Minibinder variants against UPF0291 protein EJC50_21555

The target was UPF0291 protein EJC50_21555 from Paenibacillaceae.

Target sequence (possibly one domain): MNAIDKVIARINELSRKNKTVGLTPEETVERDELRRQYLDNFKRNFRDQLDTIKWAEDEENGENGGGSTTH

Starting binder: SNPFKRVLNVTEQQLKNLLDSVRGLVEFIEKSGADPVEEAETLISALKTIRFVLEGAPPSVVQAQRKDTEEVLKAASEELLKQIKKILQ

Here is the predicted structure of the unmutated complex.
């Protein structure tokens, strides 16, 4: 079971509740924290994807574990 | 083409995965946006990364993903504008 999938499911549940009966202060804090977790996961995943992309000349030299591609 | 331009060893699937991630980010912000400054900063960073990859990618890879790229960049740019409008209110 994927931890980020649980985060998304709970955010969606709280969003539905907010549109009907509204959130308690505690639920509002929970939603804000879960949203932060989602955004942190996005940033980490995006950086990890970018890091797998190498300049063609660096791979031609046969270097293993070379530096990541940066922007 | 420019002979001094460095080339990224990026595949069609890698570019597609980056675009899918940005599409997911846009959808998330649309559904549950709460902090427009942080959301705008995240969109800007993602757009800068996509442009970096597109500038270095082989032309065949860029061409293969042209439609998806255009759709994602349009959606992300429109969402960024919405976040900026929220900040200005």
């Amino acid at each position: 079971m994927n931890a980020i999938d649980k985060v998304i499911a709970r955010i969606n549940e709280l969003s539905r509740k907010n549109k009907t009966v509204g959130l308690t202060p505690e639920e509002t804090v929970e939603r804000d924290e879960l949203r932060r977790q989602y955004l942190d996961n996005f940033k980490r995943n995006f950086r990890d994807q970018l890091d797998t992309i190498k300049w063609a000349e660096d791979e031609e030299n046969g270097e293993n574990g070379g530096g990541s591609t940066t922007h | 083409s420019n002979p001094f331009k460095r080339v990224l060893n990026v595949t069609e699937q890698q570019l597609k995965n980056l675009l899918d991630s940005v599409r997911g980010l846009v959808e998330f912000i649309e559904k549950s946006g709460a902090d427009p400054v942080e959301e705008a900063e995240t969109l800007i960073s993602a757009l800068k990364t996509i442009r970096f990859v597109l500038e270095g990618a082989p032309p065949s890879v860029v061409q293969a993903q042209r439609k998806d790229t255009e759709e994602v960049l349009k959606a992300a740019s429109e969402e960024l504008l919405k976040q900026i409008k929220k900040i200005l209110q």

All structures and binding changes were computed by a prediction model, not measured.

Variant 1 changed the binder's S to M at position 32 and A to G at position 46. S32, in helix 1, had hydrogen-bonded to target R35, and A46, in helix 2, had rested against target F42 and F46. The variant was predicted to engage the target far less strongly than the starting design. It had no reliable pose. Losing the serine hydroxyl or loosening the helix with glycine could have been responsible.

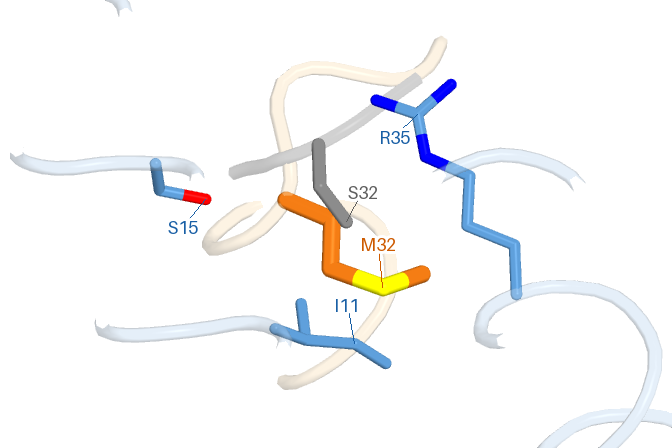
S to M at position 32 near target I11, S15 and R35, with the old side chain gray, the new one orange and target residues blue. Each close-up shows one of several predicted models, with close polar atoms joined by dashes; the description keeps to bonds found in a majority of the models.

Variant 2 changed L to Y at position 18, V to S at position 22 and F to S at position 52. Binder L18 and V22 had both touched target F46, while F52 had lain against target L50, W55, T69 and H71. Of the two designs, the starting one was the better predicted binder by far. The model could not place the variant confidently, perhaps because three hydrophobic contact residues became more polar together.

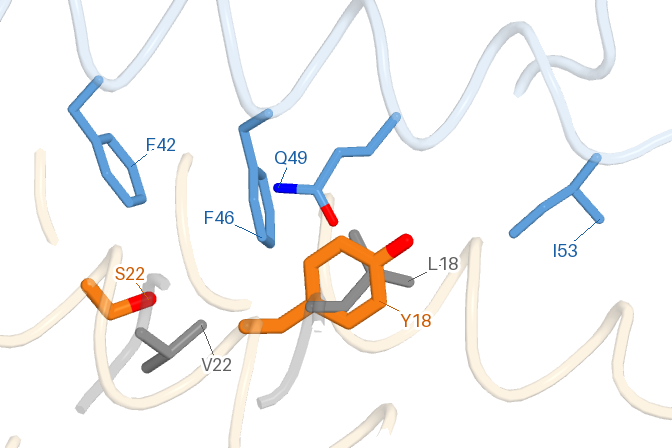
L to Y at position 18 and V to S at position 22, overlaid on the earlier pose near target F46 and Q49.

Variant 3 changed L to Q at position 18, F to N at position 28 and A to E at position 34. L18 had touched target F46 and Q49, F28 had spanned target I11, R35, Y38 and L39, and loop residue A34 had met target R35. Predicted engagement waned sharply. No dependable complex emerged, and the polar replacements probably suited these largely nonpolar surfaces poorly.

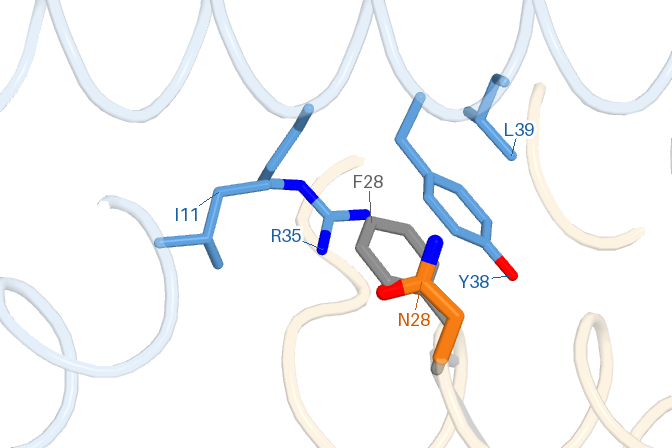
F to N at position 28, overlaid on the earlier pose near target I11, R35, Y38 and L39.

Variant 4 changed F to A at position 28 and F to K at position 52. These rings had covered separate patches, around target Y38 and W55 respectively. Against the starting design, the variant was predicted to lose heavily on binding. Its placement was uncertain, plausibly because both helices gave up an aromatic contact at once.

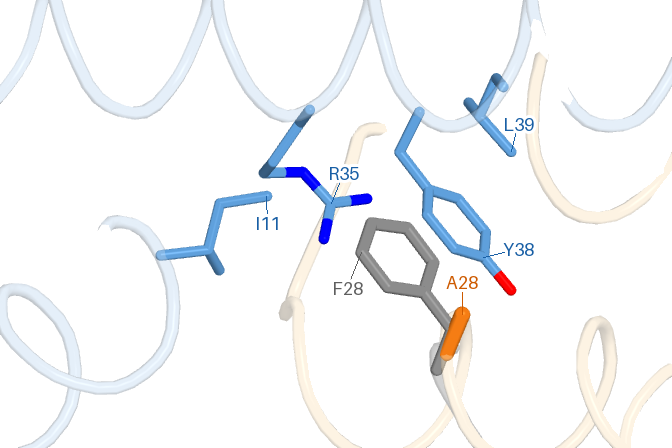
F to A at position 28, overlaid on the earlier pose near target I11, R35, Y38 and L39.

Variant 5 changed L to F at position 18 and L to A at position 25, both in helix 1. L18 had contacted target F46 and Q49, and L25 target F42. Predicted affinity turned out much lower. No trustworthy pose resulted. Both replacements were nonpolar, suggesting that shape mattered too: phenylalanine may have crowded one site, or alanine left a gap at the other.

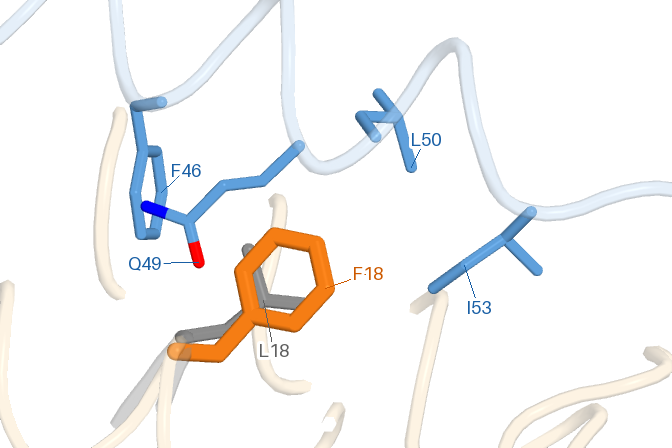
L to F at position 18 near target F46, Q49, L50 and I53.

Variant 6 changed F to I at position 28, E to Q at position 39 and A to F at position 46. F28 had covered the patch around target Y38, E39 had lacked a steady partner, and A46 had touched target F42 and F46. Modelled engagement was far weaker than the starting design's. I28 kept only target Y38, Q39 grazed target L39, and the new ring at 46 added target K43. Binder T42 lost target F42, and binder F52 lost target L50. Reduced coverage at 28 or crowding at 46 could explain the result.

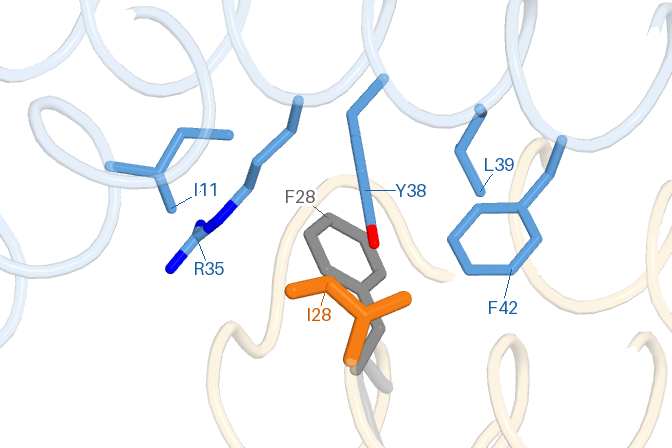
F to I at position 28 near target I11, R35, Y38 and L39.

Variant 7 changed A to L at position 34 and E to K at position 39. Only A34 had made a steady contact, with target R35. Of the two designs, the starting one was the better predicted binder. L34 still met target R35 and K39 found no partner, but binder S32 lost its backbone hydrogen bond to target R35, and binder E38 its salt bridge to target K43. Lysine may have been unfavorable near these positive residues.

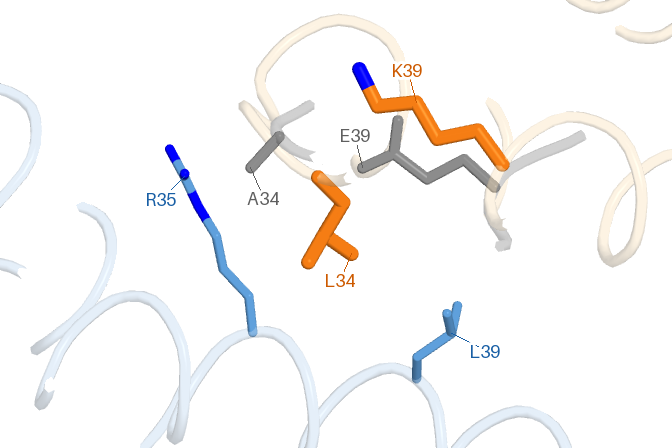
A to L at position 34 and E to K at position 39 near target R35 and L39.

Variant 8 changed V to T at position 10, V to Y at position 22 and A to Q at position 34. The old residues had touched target I53, F46 and R35, respectively. Computed engagement fell steeply. The model settled on no reliable arrangement, so crowding by the bulky tyrosine remained just one possible cause.

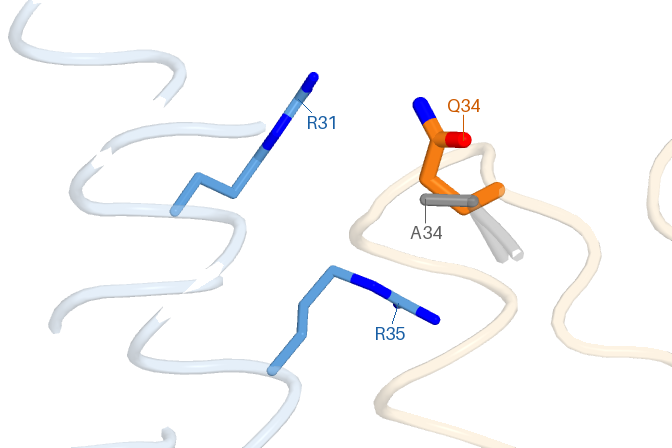
A to Q at position 34, overlaid on the earlier pose near target R31 and R35.

Variant 9 changed S to R at position 21, S to H at position 32 and A to G at position 46. The serines had hydrogen-bonded to target Q49 and R35, respectively, and A46 had met target F42 and F46. Against the starting design, it lost by a wide margin on predicted binding. R21 kept the bond to target Q49 and H32 added bonds to target N12 and S15, but G46 only skimmed target F46, and binder E38 lost its salt bridge. As in variant 1, removing alanine's methyl group may have been costly.

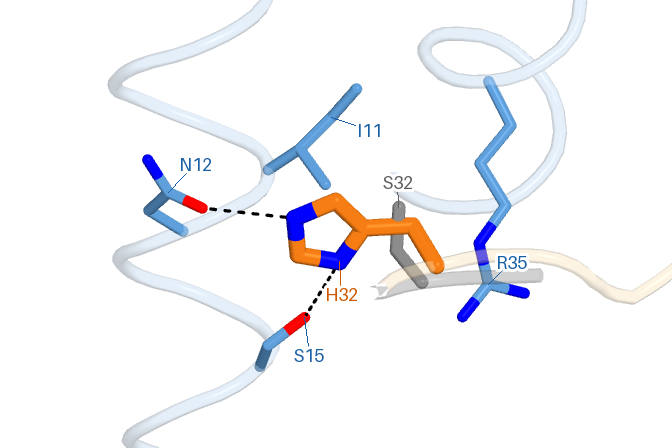
S to H at position 32 near target I11, N12, S15 and R35.

Variant 10 changed S to Q at position 21, S to V at position 32 and F to I at position 52. The serines had bonded to target Q49 and R35, and F52 had covered the patch around target W55. Expected affinity came out lower. Q21 bonded to the backbone of target F46 and V32 touched target I11, but I52 made no lasting contact, and binder A46 lost target F42. Isoleucine perhaps lacked the ring's reach.

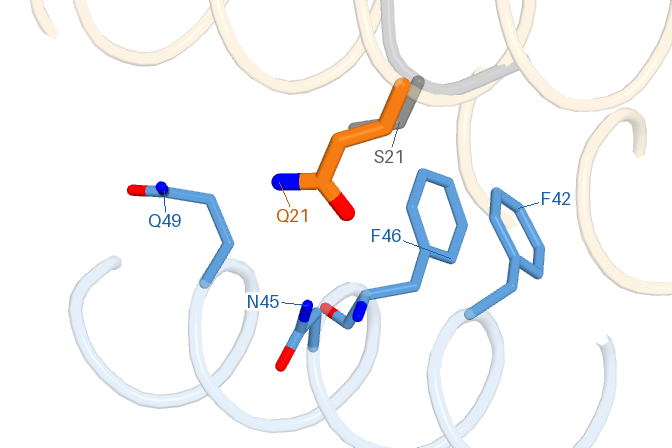
S to Q at position 21 near target F42, N45, F46 and Q49.

Variant 11 changed R to M at position 6 and N to H at position 17. Loop residue R6 had lain on target W55 and formed a salt bridge with target E57, while N17 had brushed target Q49. The variant was predicted to engage far less strongly than the starting design. M6 retained target W55 and H17 stayed marginal, but the salt bridge disappeared, as did binder N9's contacts with target E59. This acidic stretch probably favored a positive partner.

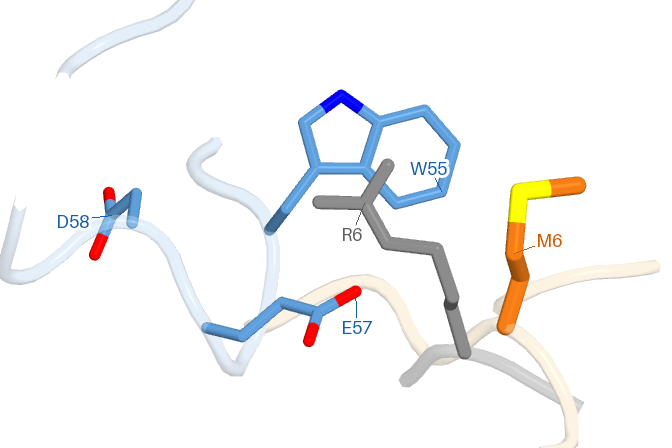
R to M at position 6 near target W55, E57 and D58.

Variant 12 changed F to I at position 28, G to L at position 33 and D to E at position 35. F28 had covered the patch around target Y38, G33 had grazed target R35, and D35 had lacked steady contacts. The starting design was much the better predicted binder of the two. The variant could not be placed reliably. Losing the ring may again have hurt, or leucine may have strained the loop between the helices.

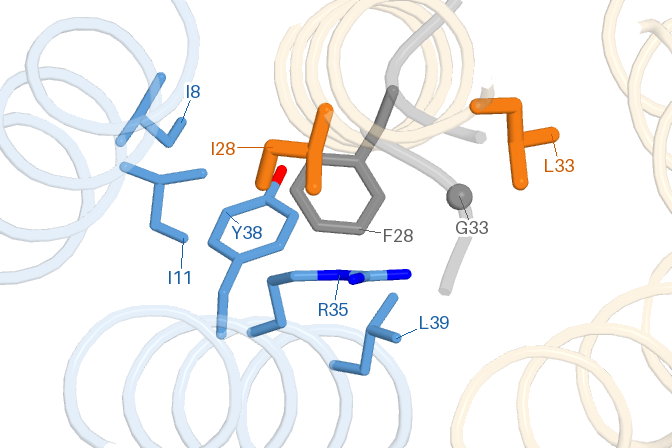
F to I at position 28 and G to L at position 33, overlaid on the earlier pose near target I11, R35 and Y38.

Variant 13 changed S to N at position 32 and T to G at position 49. S32 had bonded to target R35, and T49 had touched target F46 and L50. Predicted engagement intensified, making this the best design so far, and both substitutions were carried forward. N32 touched target I11 and hydrogen-bonded to target N12 and S15. G49 made little contact, and target L50 now met binder L18 instead of F52. Either the amide's longer reach or repacking around glycine could have helped.

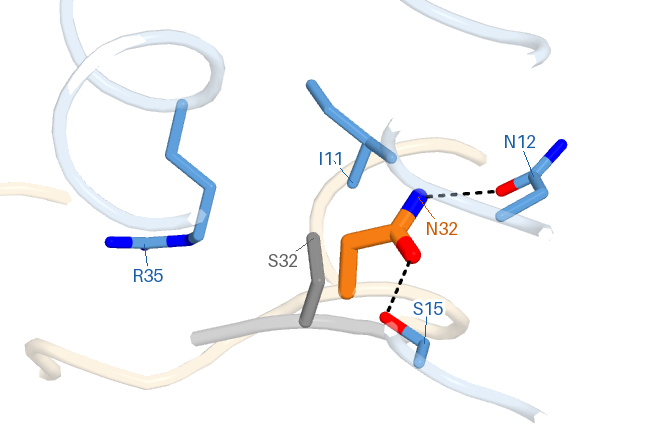
S to N at position 32 near target I11, N12, S15 and R35.

Variant 14 changed E to A at position 39 and G to Y at position 56, both in helix 2. E39 had by now formed a salt bridge with target R35, while G56 had no steady partner. Against the best design so far, the variant won on predicted binding, and both substitutions were kept. Y56 lay against target W55, A39 grazed target L39, and binder T42 gained contact with that leucine, though N32 lost its bond to target N12. The added packing plausibly outweighed the lost polar contacts.

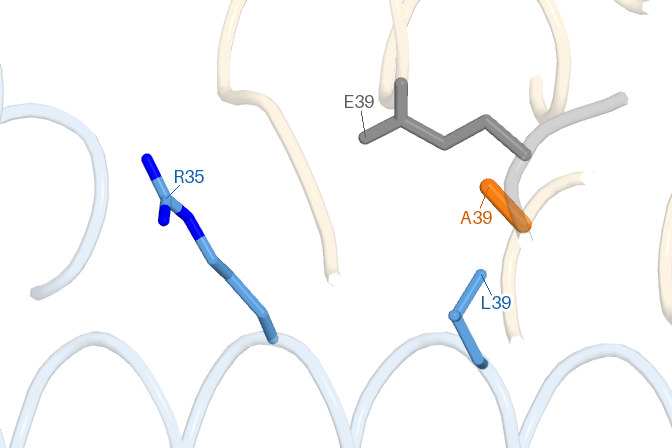
E to A at position 39 near target R35 and L39.

Variant 15 changed G to E at position 24, N to S at position 32 and A to G at position 39. G24 and A39 had brushed target Y38 and L39, respectively, and N32 had contacted target I11 and R35. Predicted affinity turned out higher than for variant 14, and all three were carried forward. E24 and G39 stayed peripheral, S32 bonded to target N12, binder F28 gained target I8 and L39, and binder S21 regained target F46. Smaller neighbors may have let F28 seat more fully.

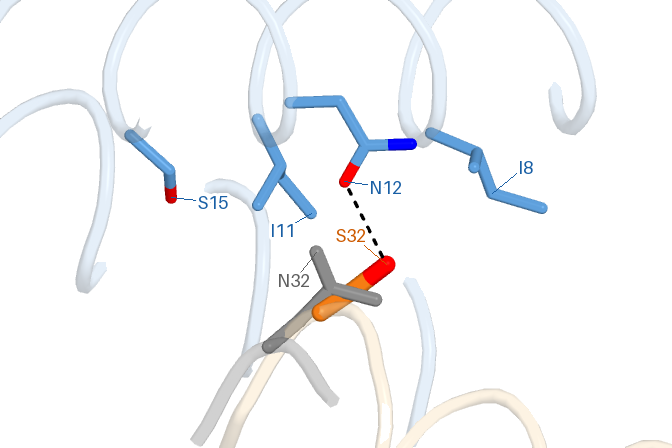
N to S at position 32 near target I8, I11, N12 and S15.

Variant 16 changed V to E at position 7 and E to D at position 38. V7 had shared a backbone hydrogen bond with target A56, and E38 a salt bridge with target R36. The variant was predicted to engage about as strongly as the best design so far, and neither substitution was kept. E7 preserved the backbone bond, which presumably depended little on the side chain. The shorter D38 only grazed target R36 and L39, and the contacts did not explain why that cost so little.

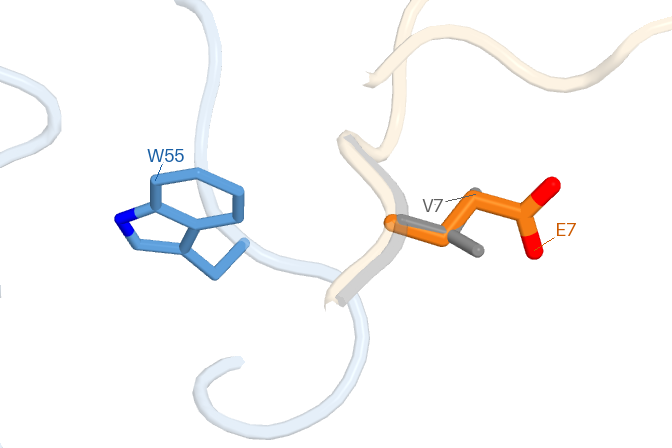
V to E at position 7 near target W55.

The best design overall was variant 15, with a confidently modelled interface and far better predicted binding than the start. Its net substitutions were G to E at position 24, E to G at position 39, T to G at position 49 and G to Y at position 56.

Final binder: SNPFKRVLNVTEQQLKNLLDSVRELVEFIEKSGADPVEGAETLISALKGIRFVLEYAPPSVVQAQRKDTEEVLKAASEELLKQIKKILQ

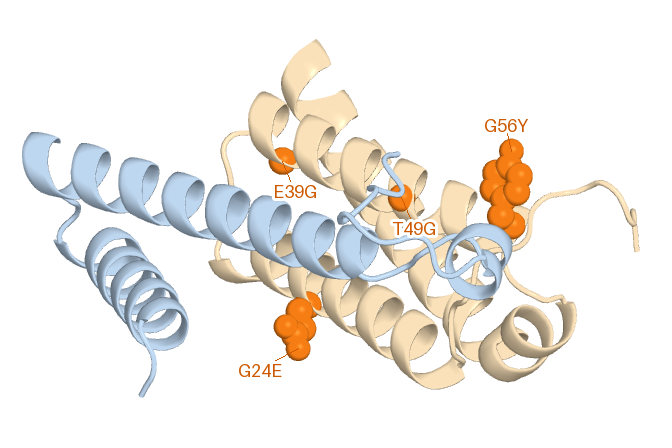
The final complex, with the target pale blue, the binder pale orange and side chains that differ from the start as orange spheres.

The predictions favored a closely fitted hydrophobic face, with binder L18, V22, L25, T42, A46 and I50 around target F42 and F46. They also favored aromatic rings on either side: F28 on the patch around target Y38, and F52 and Y56 on target W55. In the binder's N-terminal loop, they favored a positive R6 beside target E57 and D58, nonpolar L8 and V10 on target I53, and backbone bonds from positions 7 and 9. Serine or asparagine suited position 32, and small residues suited 39 and 49.

Every variant that replaced binder R6, L18, V22, L25, F28, A46 or F52 had weaker predicted binding, arguing against removing that charge or those rings, or changing the size or polarity of the hydrophobic face. Because substitutions always came in groups, each preference remained an inference.